# Substitutions in a nanobody designed against the S4 domain of tyrosine–tRNA ligase

The target is the S4 RNA-binding domain of *Lactobacillus acidophilus* tyrosine–tRNA ligase.

Target sequence: KNIVDFLVDTKIEPSKRQAREDVKNGAIYVNGDREQSVDFEVDPSSAFDGKYVIIRKGKRKYTLVTI

Starting nanobody (numbered sequentially along the chain): EVQLVESGGGLVQPGGSLRLSCAASGRTDSMSIMAWFRQAPGQEREFVAGIIWRDGFTLYADSVRGRFTNSRDNSKNTLYLQMNSLRAEDTAVYYCAARIRQPGKNKKKPQFKLYWGQGTLVTVSS

Backbone model:
């Protein structure tokens, strides 16, 4: 799943527009790594234990997502 | 390579406390995440608590929030799990896991390897 769709579907972002902007601006970290490509794919290889993704938005907002 | 060694498991009564430790050794200079997982008999392994190594931020599964505290000692590369107000449903084998960035030339696409400890049994029973 594309990172933008992932962020909206999990309600971490309120819209695709905001999600793209936050990714491009470097506010999104996937399992500790900053992701600035709006084409990044969230899949089992991106997941901790193939199942868990920790999303950081901004400085202090962390969300644990199970895929 | 990296080795993870858990300790601190045991038998405890409901309402009791235990403190688990996970010591990491080897090539740990690129630690990304350390975490605790648990697996009860007949169940899938589930996330319990994690720590983002760079900034020290901790996350918890809803089932343990408020009862368990994840912490670390950077100087010893050791992850701790303080488990309070234990319940029978906390009975499981607890695993330490580490997600470690691999050395590589492609800094835009870093590679990671996941390491697991052997597990330590926690039994909460009268």

All structures and outcomes here are computed predictions, and nothing has been measured.

## F57Y

Phe57 in the nanobody's CDR2 rests against target Tyr62. Substituting tyrosine is predicted to be beneficial. The ring keeps Tyr62 and also reaches target Ile54, probably covering this patch more fully, although the salt bridge from framework Arg45 to target Asp49 disappears. This variant becomes the template.

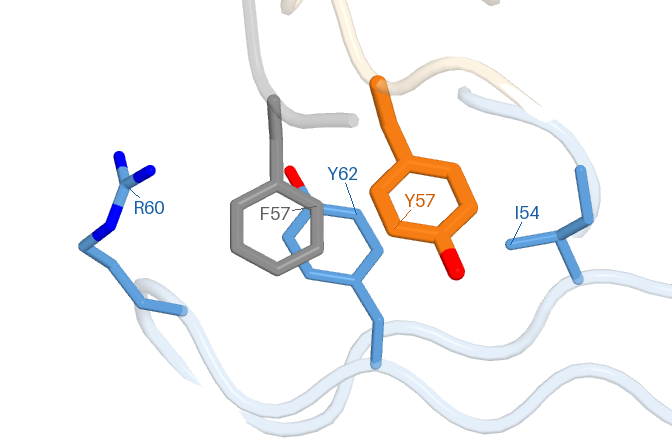
F57Y near target Ile54, Arg60 and Tyr62, with the old side chain gray, the new one orange and target residues blue. The close-ups each come from a single predicted structure, whose polar contacts are dashed; a bond that most other predictions lack is treated as absent in the text.

## F112I

CDR3 Phe112 only grazes target Asp33 and Ser45. Isoleucine here is predicted to be neutral, so the template stays. The pose shifts and Ile112 meets target Ser46, which suggests that the phenyl ring contributes little that cannot be replaced.

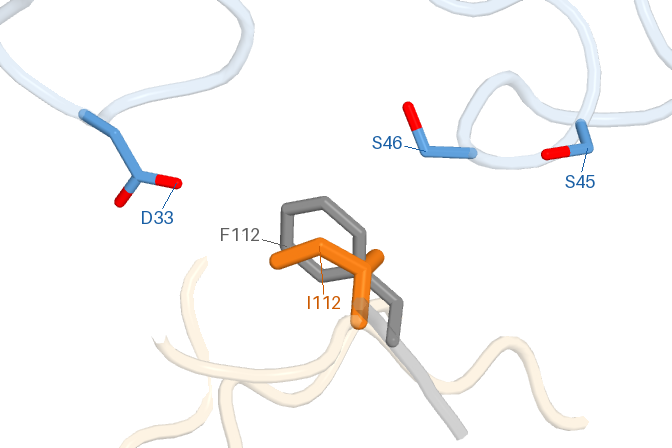
F112I with target Asp33, Ser45 and Ser46.

## K107S + P110Y

In CDR3, Lys107 brushes target Ser37 and Phe40, while Pro110 lies against Phe40. Together the substitutions are neutral in silico and are not kept. The nanobody repositions, leaving Ser107 without a lasting contact and Tyr110 against target Asp33. Gains and losses may simply cancel.

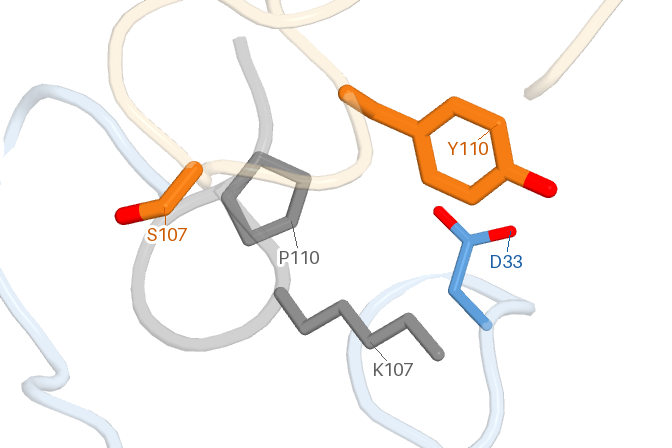
K107S + P110Y near target Asp33, with the old binder overlaid on the new pose.

## D55W

CDR2 Asp55 forms a salt bridge with target Arg56 and hydrogen-bonds to target Tyr62. The tryptophan variant underperforms the template in silico. Its indole touches target Tyr29, Gly32 and Arg56, but that added surface apparently cannot repay the loss of a charge pair and a hydrogen bond.

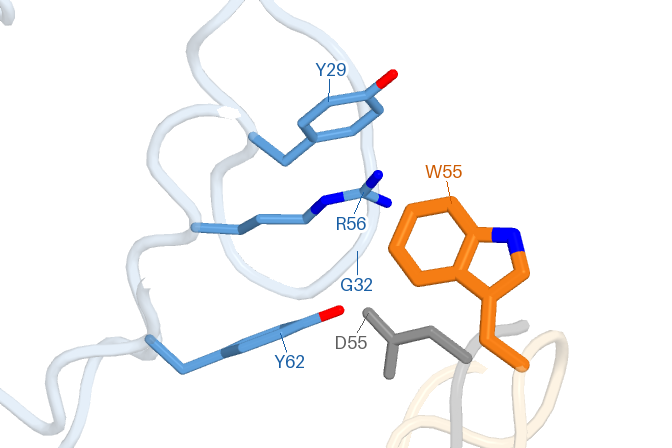
D55W with target Tyr29, Gly32, Arg56 and Tyr62.

## K108M

Lys108 in CDR3 leans on target Asp39 and makes a backbone-to-backbone hydrogen bond with target Glu41. Methionine is predicted to be deleterious. It contacts target Ser37 instead, and the backbone bond is gone. A positive charge plausibly helps hold the loop against this acidic stretch.

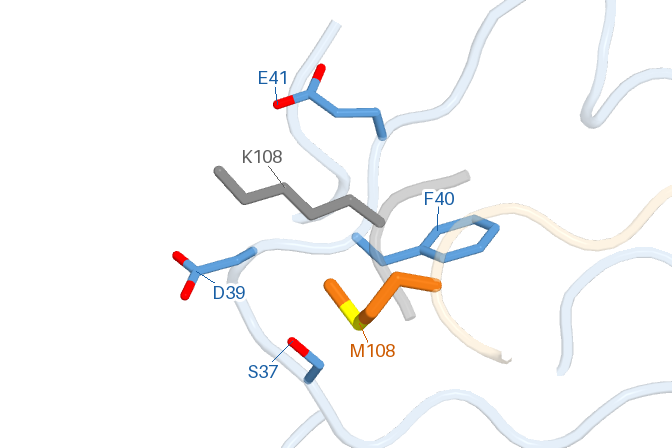
K108M with target Ser37, Asp39, Phe40 and Glu41.

## Y57W

The template's Tyr57 spans target Ile54 and Tyr62. With tryptophan there, the design underperforms in silico. The pose moves and Trp57 retains only Tyr62, so the larger ring seems to fit this patch less well.

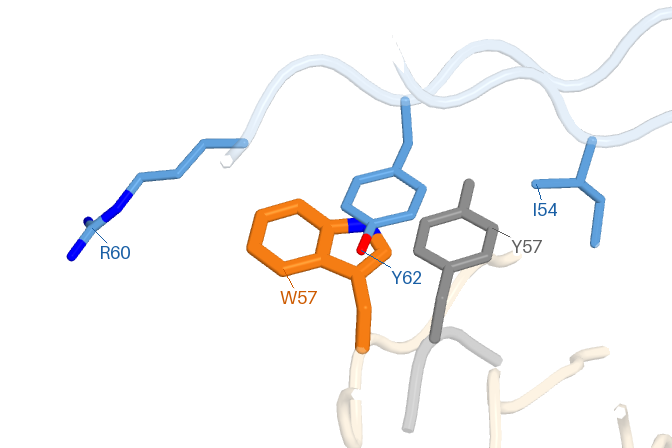
Y57W with target Ile54, Arg60 and Tyr62.

## D55Y

This substitution again replaces nanobody Asp55, the partner of target Arg56 and Tyr62. It is predicted to be deleterious. The modelled pose is too uncertain for its contacts to be interpreted, but the result fits the idea that an aromatic ring is a poor replacement for this carboxylate.

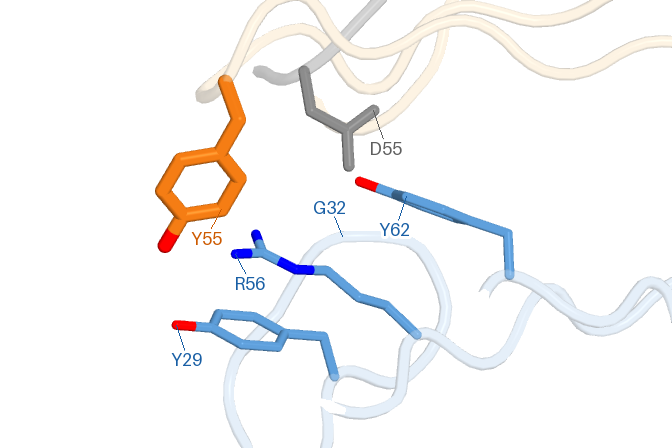
D55Y with target Tyr29, Gly32, Arg56 and Tyr62.

## F112Y

Nanobody Phe112, in loose contact with target Asp33 and Ser45, gains a hydroxyl. The variant outperforms the template in silico and replaces it. Tyr112 hydrogen-bonds to Asp33, a likely reason for the gain, since neither phenylalanine nor isoleucine offers a polar group to this polar surface.

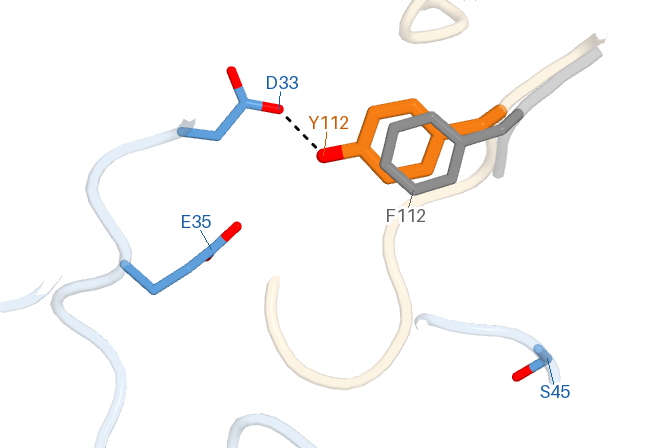
F112Y with target Asp33, Glu35 and Ser45.

## K108Q

In the current template, Lys108 holds target Glu41 through both a salt bridge and a backbone hydrogen bond. Glutamine is predicted to be strongly deleterious. It finds no stable partner, and the pose changes. Both uncharged replacements fare poorly, so polarity alone seems insufficient here.

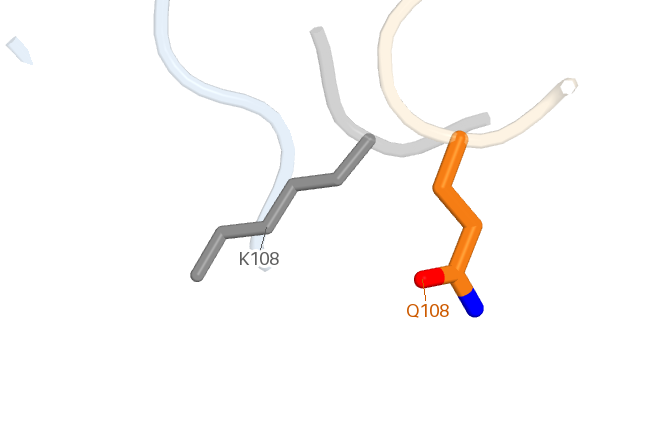
K108Q, with the old binder overlaid on the new pose and no target residue near enough to draw.

## L59F + K108R

CDR2 Leu59 sits against target Tyr52 and Ile54, and CDR3 Lys108 pairs with target Glu41. The double variant outperforms the template by a wide margin in silico, and both substitutions are carried forward.

Phe59 keeps the leucine's partners and adds target Phe48, plausibly filling out a hydrophobic cluster. Arg108 preserves the salt bridge and backbone bond to Glu41 while also lying against target Asp39. Nearby, nanobody Tyr112 exchanges its hydrogen bond to target Asp33 for contact with Ser46, and nanobody Arg101 still touches Asp33 but loses that salt bridge. Because the substitutions arrive together, neither can claim the credit alone.

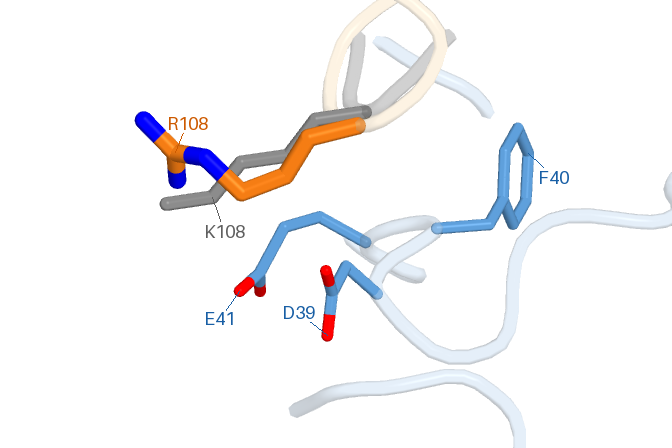
K108R with target Asp39, Phe40 and Glu41.

## F59S

The nanobody's Phe59 now contacts target Phe48, Tyr52 and Ile54. Serine is predicted to be highly deleterious. It touches Ile54 and target Leu64 but reaches neither aromatic ring, and framework Phe47 also loses Phe48. A small polar residue probably leaves this hydrophobic patch underfilled.

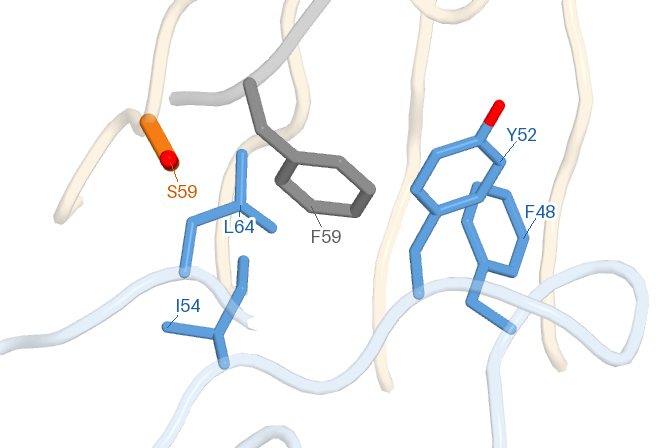
F59S with target Phe48, Tyr52, Ile54 and Leu64.

## R99K

CDR3 Arg99 lies along target Phe48 and hydrogen-bonds to the backbone of target Ser46. The lysine variant underperforms in silico. It keeps the charge and the Phe48 contact but loses the hydrogen bond, suggesting that the reach and shape of the guanidinium group matter.

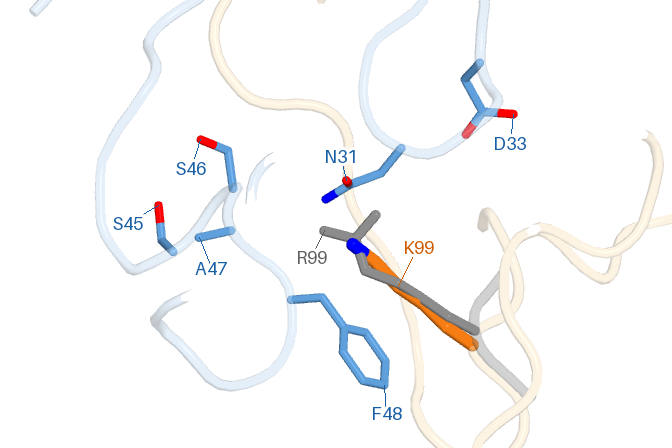
R99K with target Asn31, Asp33, Ser45, Ser46, Ala47 and Phe48.

## I33M

Ile33 in CDR1 touches target Asn31 and Phe48. Methionine is predicted to be deleterious. It has the same partners, so the contacts do not explain the result, though a more flexible side chain may cost more to hold in place.

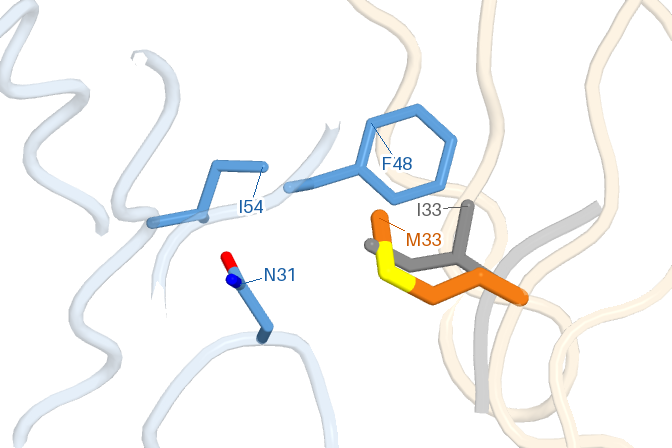
I33M with target Asn31, Phe48 and Ile54.

## Y57E

Here glutamate replaces nanobody Tyr57, which covers target Ile54 and Tyr62. The variant underperforms badly in silico. Glu57 hardly reaches Tyr62, the pose shifts, and the nanobody's Ala35 and Phe47 lose target Phe48. A carboxylate is probably ill suited to a largely nonpolar spot that accommodates a single ring.

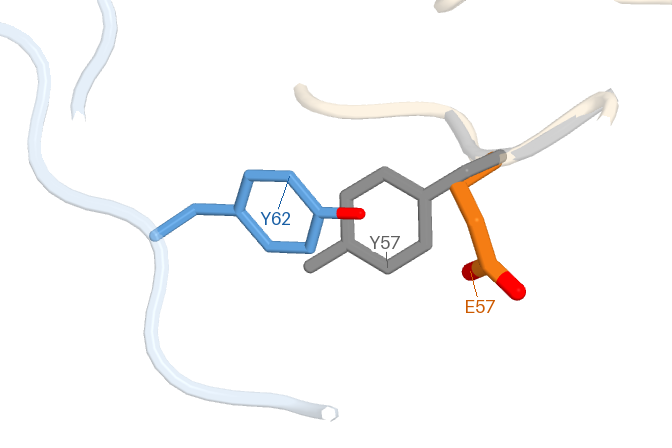
Y57E near target Tyr62, with the old binder overlaid on the new pose.

## F59L + R101L

Nanobody Phe59 contacts target Phe48, Tyr52 and Ile54, while CDR3 Arg101 touches target Asp33 and forms a salt bridge with Glu35. Changing both to leucine is predicted to be strongly deleterious. In the altered pose, Leu59 meets only target Ile54 and Leu64, and Leu101 has no consistent contact. Lost aromatic packing and a lost charge pair could each contribute, and this variant cannot separate them.

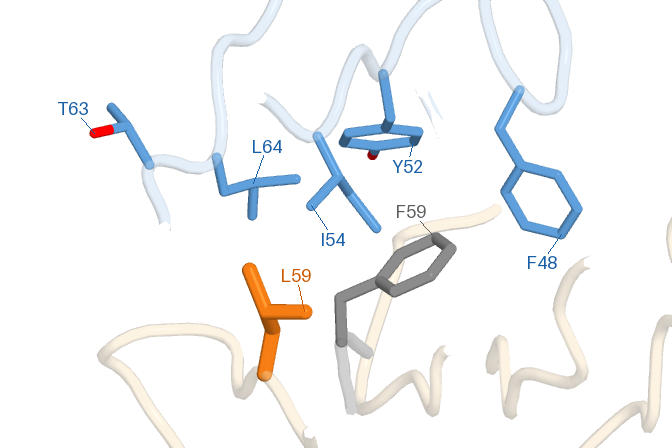
F59L with target Phe48, Tyr52, Ile54, Thr63 and Leu64.

## R54T

CDR2 Arg54 makes only glancing contact with target Gly32. Threonine underperforms the template in silico. It skims Gly32 just as lightly, so direct contacts offer no explanation. Nanobody Arg101 does lose target Asp33, which may point to an indirect effect.

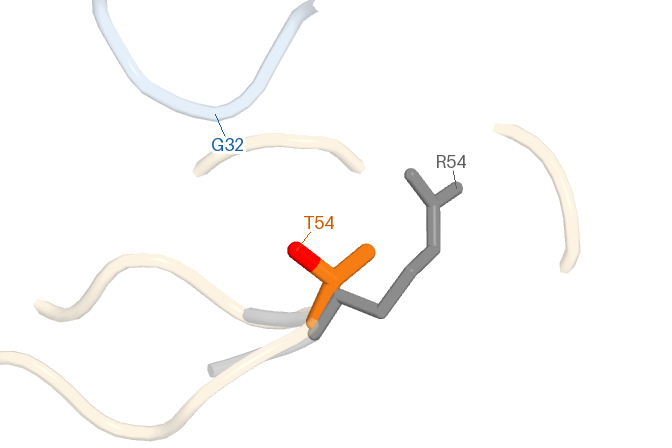
R54T with target Gly32.

## R99L

Leucine takes the place of nanobody Arg99, the partner of target Phe48 and the Ser46 backbone. The substitution is predicted to be severely deleterious. Leu99 still touches Phe48, but its side chain cannot hydrogen-bond, and nanobody Phe59 loses its own Phe48 contact. Taken with the lysine result, this suggests that neither hydrophobic contact nor charge is enough to replace arginine.

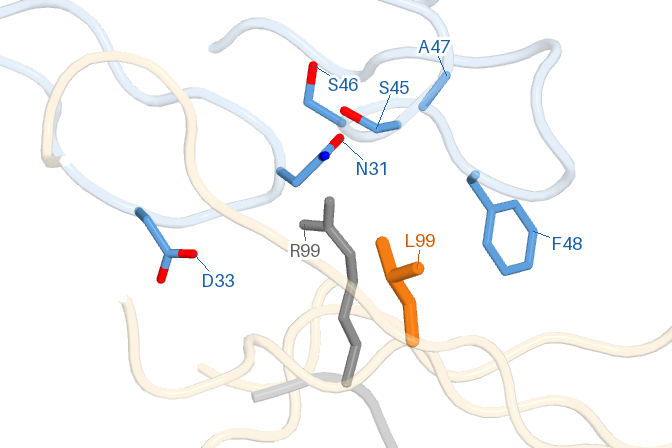
R99L with target Asn31, Asp33, Ser45, Ser46, Ala47 and Phe48.

## A35I

Ala35 in CDR1 sits against target Phe48. In silico, the isoleucine variant falls far short of the template. Ile35 keeps that contact, but framework Phe37 loses Phe48, and the nanobody's Ile33 and Ile52 lose target Asn31. The bulkier, branched side chain probably crowds a tight site and pushes its neighbours away.

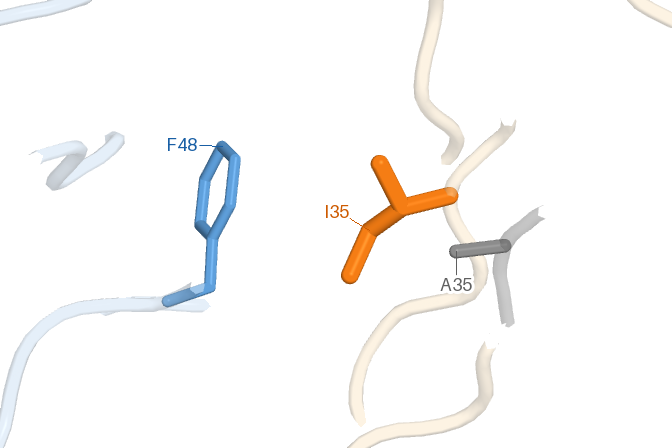
A35I with target Phe48.

## The resulting design

The best design carries F57Y + L59F + K108R + F112Y. It greatly outperforms the starting nanobody in silico, and its interface is predicted with confidence.

Final sequence: EVQLVESGGGLVQPGGSLRLSCAASGRTDSMSIMAWFRQAPGQEREFVAGIIWRDGYTFYADSVRGRFTNSRDNSKNTLYLQMNSLRAEDTAVYYCAARIRQPGKNKRKPQYKLYWGQGTLVTVSS

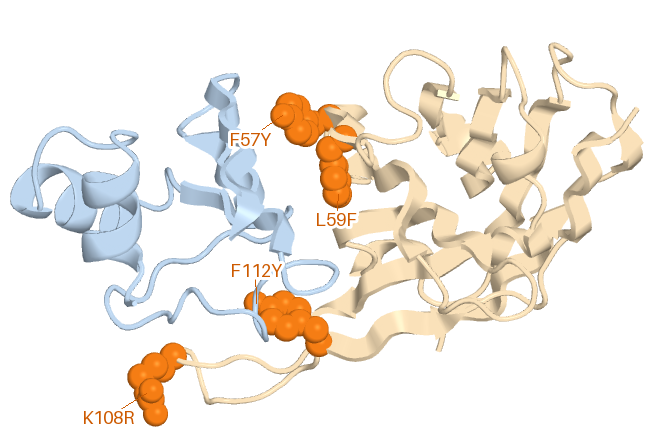
The whole final complex, with the target pale blue, the nanobody pale orange and the side chains that differ from the start as orange spheres.

## What this target wants from a binder

The predictions favor a close hydrophobic fit around target Phe48, Tyr52, Ile54 and Tyr62. The nanobody surrounds Phe48 with Ile33, Ala35, Phe37, Phe47, Phe59 and Arg99, while Ile52 and Tyr57 help cover Ile54. Size appears to matter at each site: a small residue at binder position 35, isoleucine over methionine at 33, phenylalanine at 59, and tyrosine over phenylalanine or tryptophan at 57.

Around that core, the models favor specific polar partners. Binder Asp55 meets target Arg56 and Tyr62, Arg99 reaches the target's Ser46 backbone, and a positive residue at 108 faces target Asp39 and Glu41. Binder Arg101 pairs with target Glu35, though its contribution is not isolated. Tyrosine is preferred at 112, even though its hydrogen bond does not persist in the final model, and arginine beats threonine at 54 for unclear reasons. Binder positions 107 and 110 tolerate the paired change tried.

The predictions argue against aromatics at binder position 55, uncharged residues at 108, lysine or leucine at 99, glutamate at 57, serine at 59 and added bulk at 35.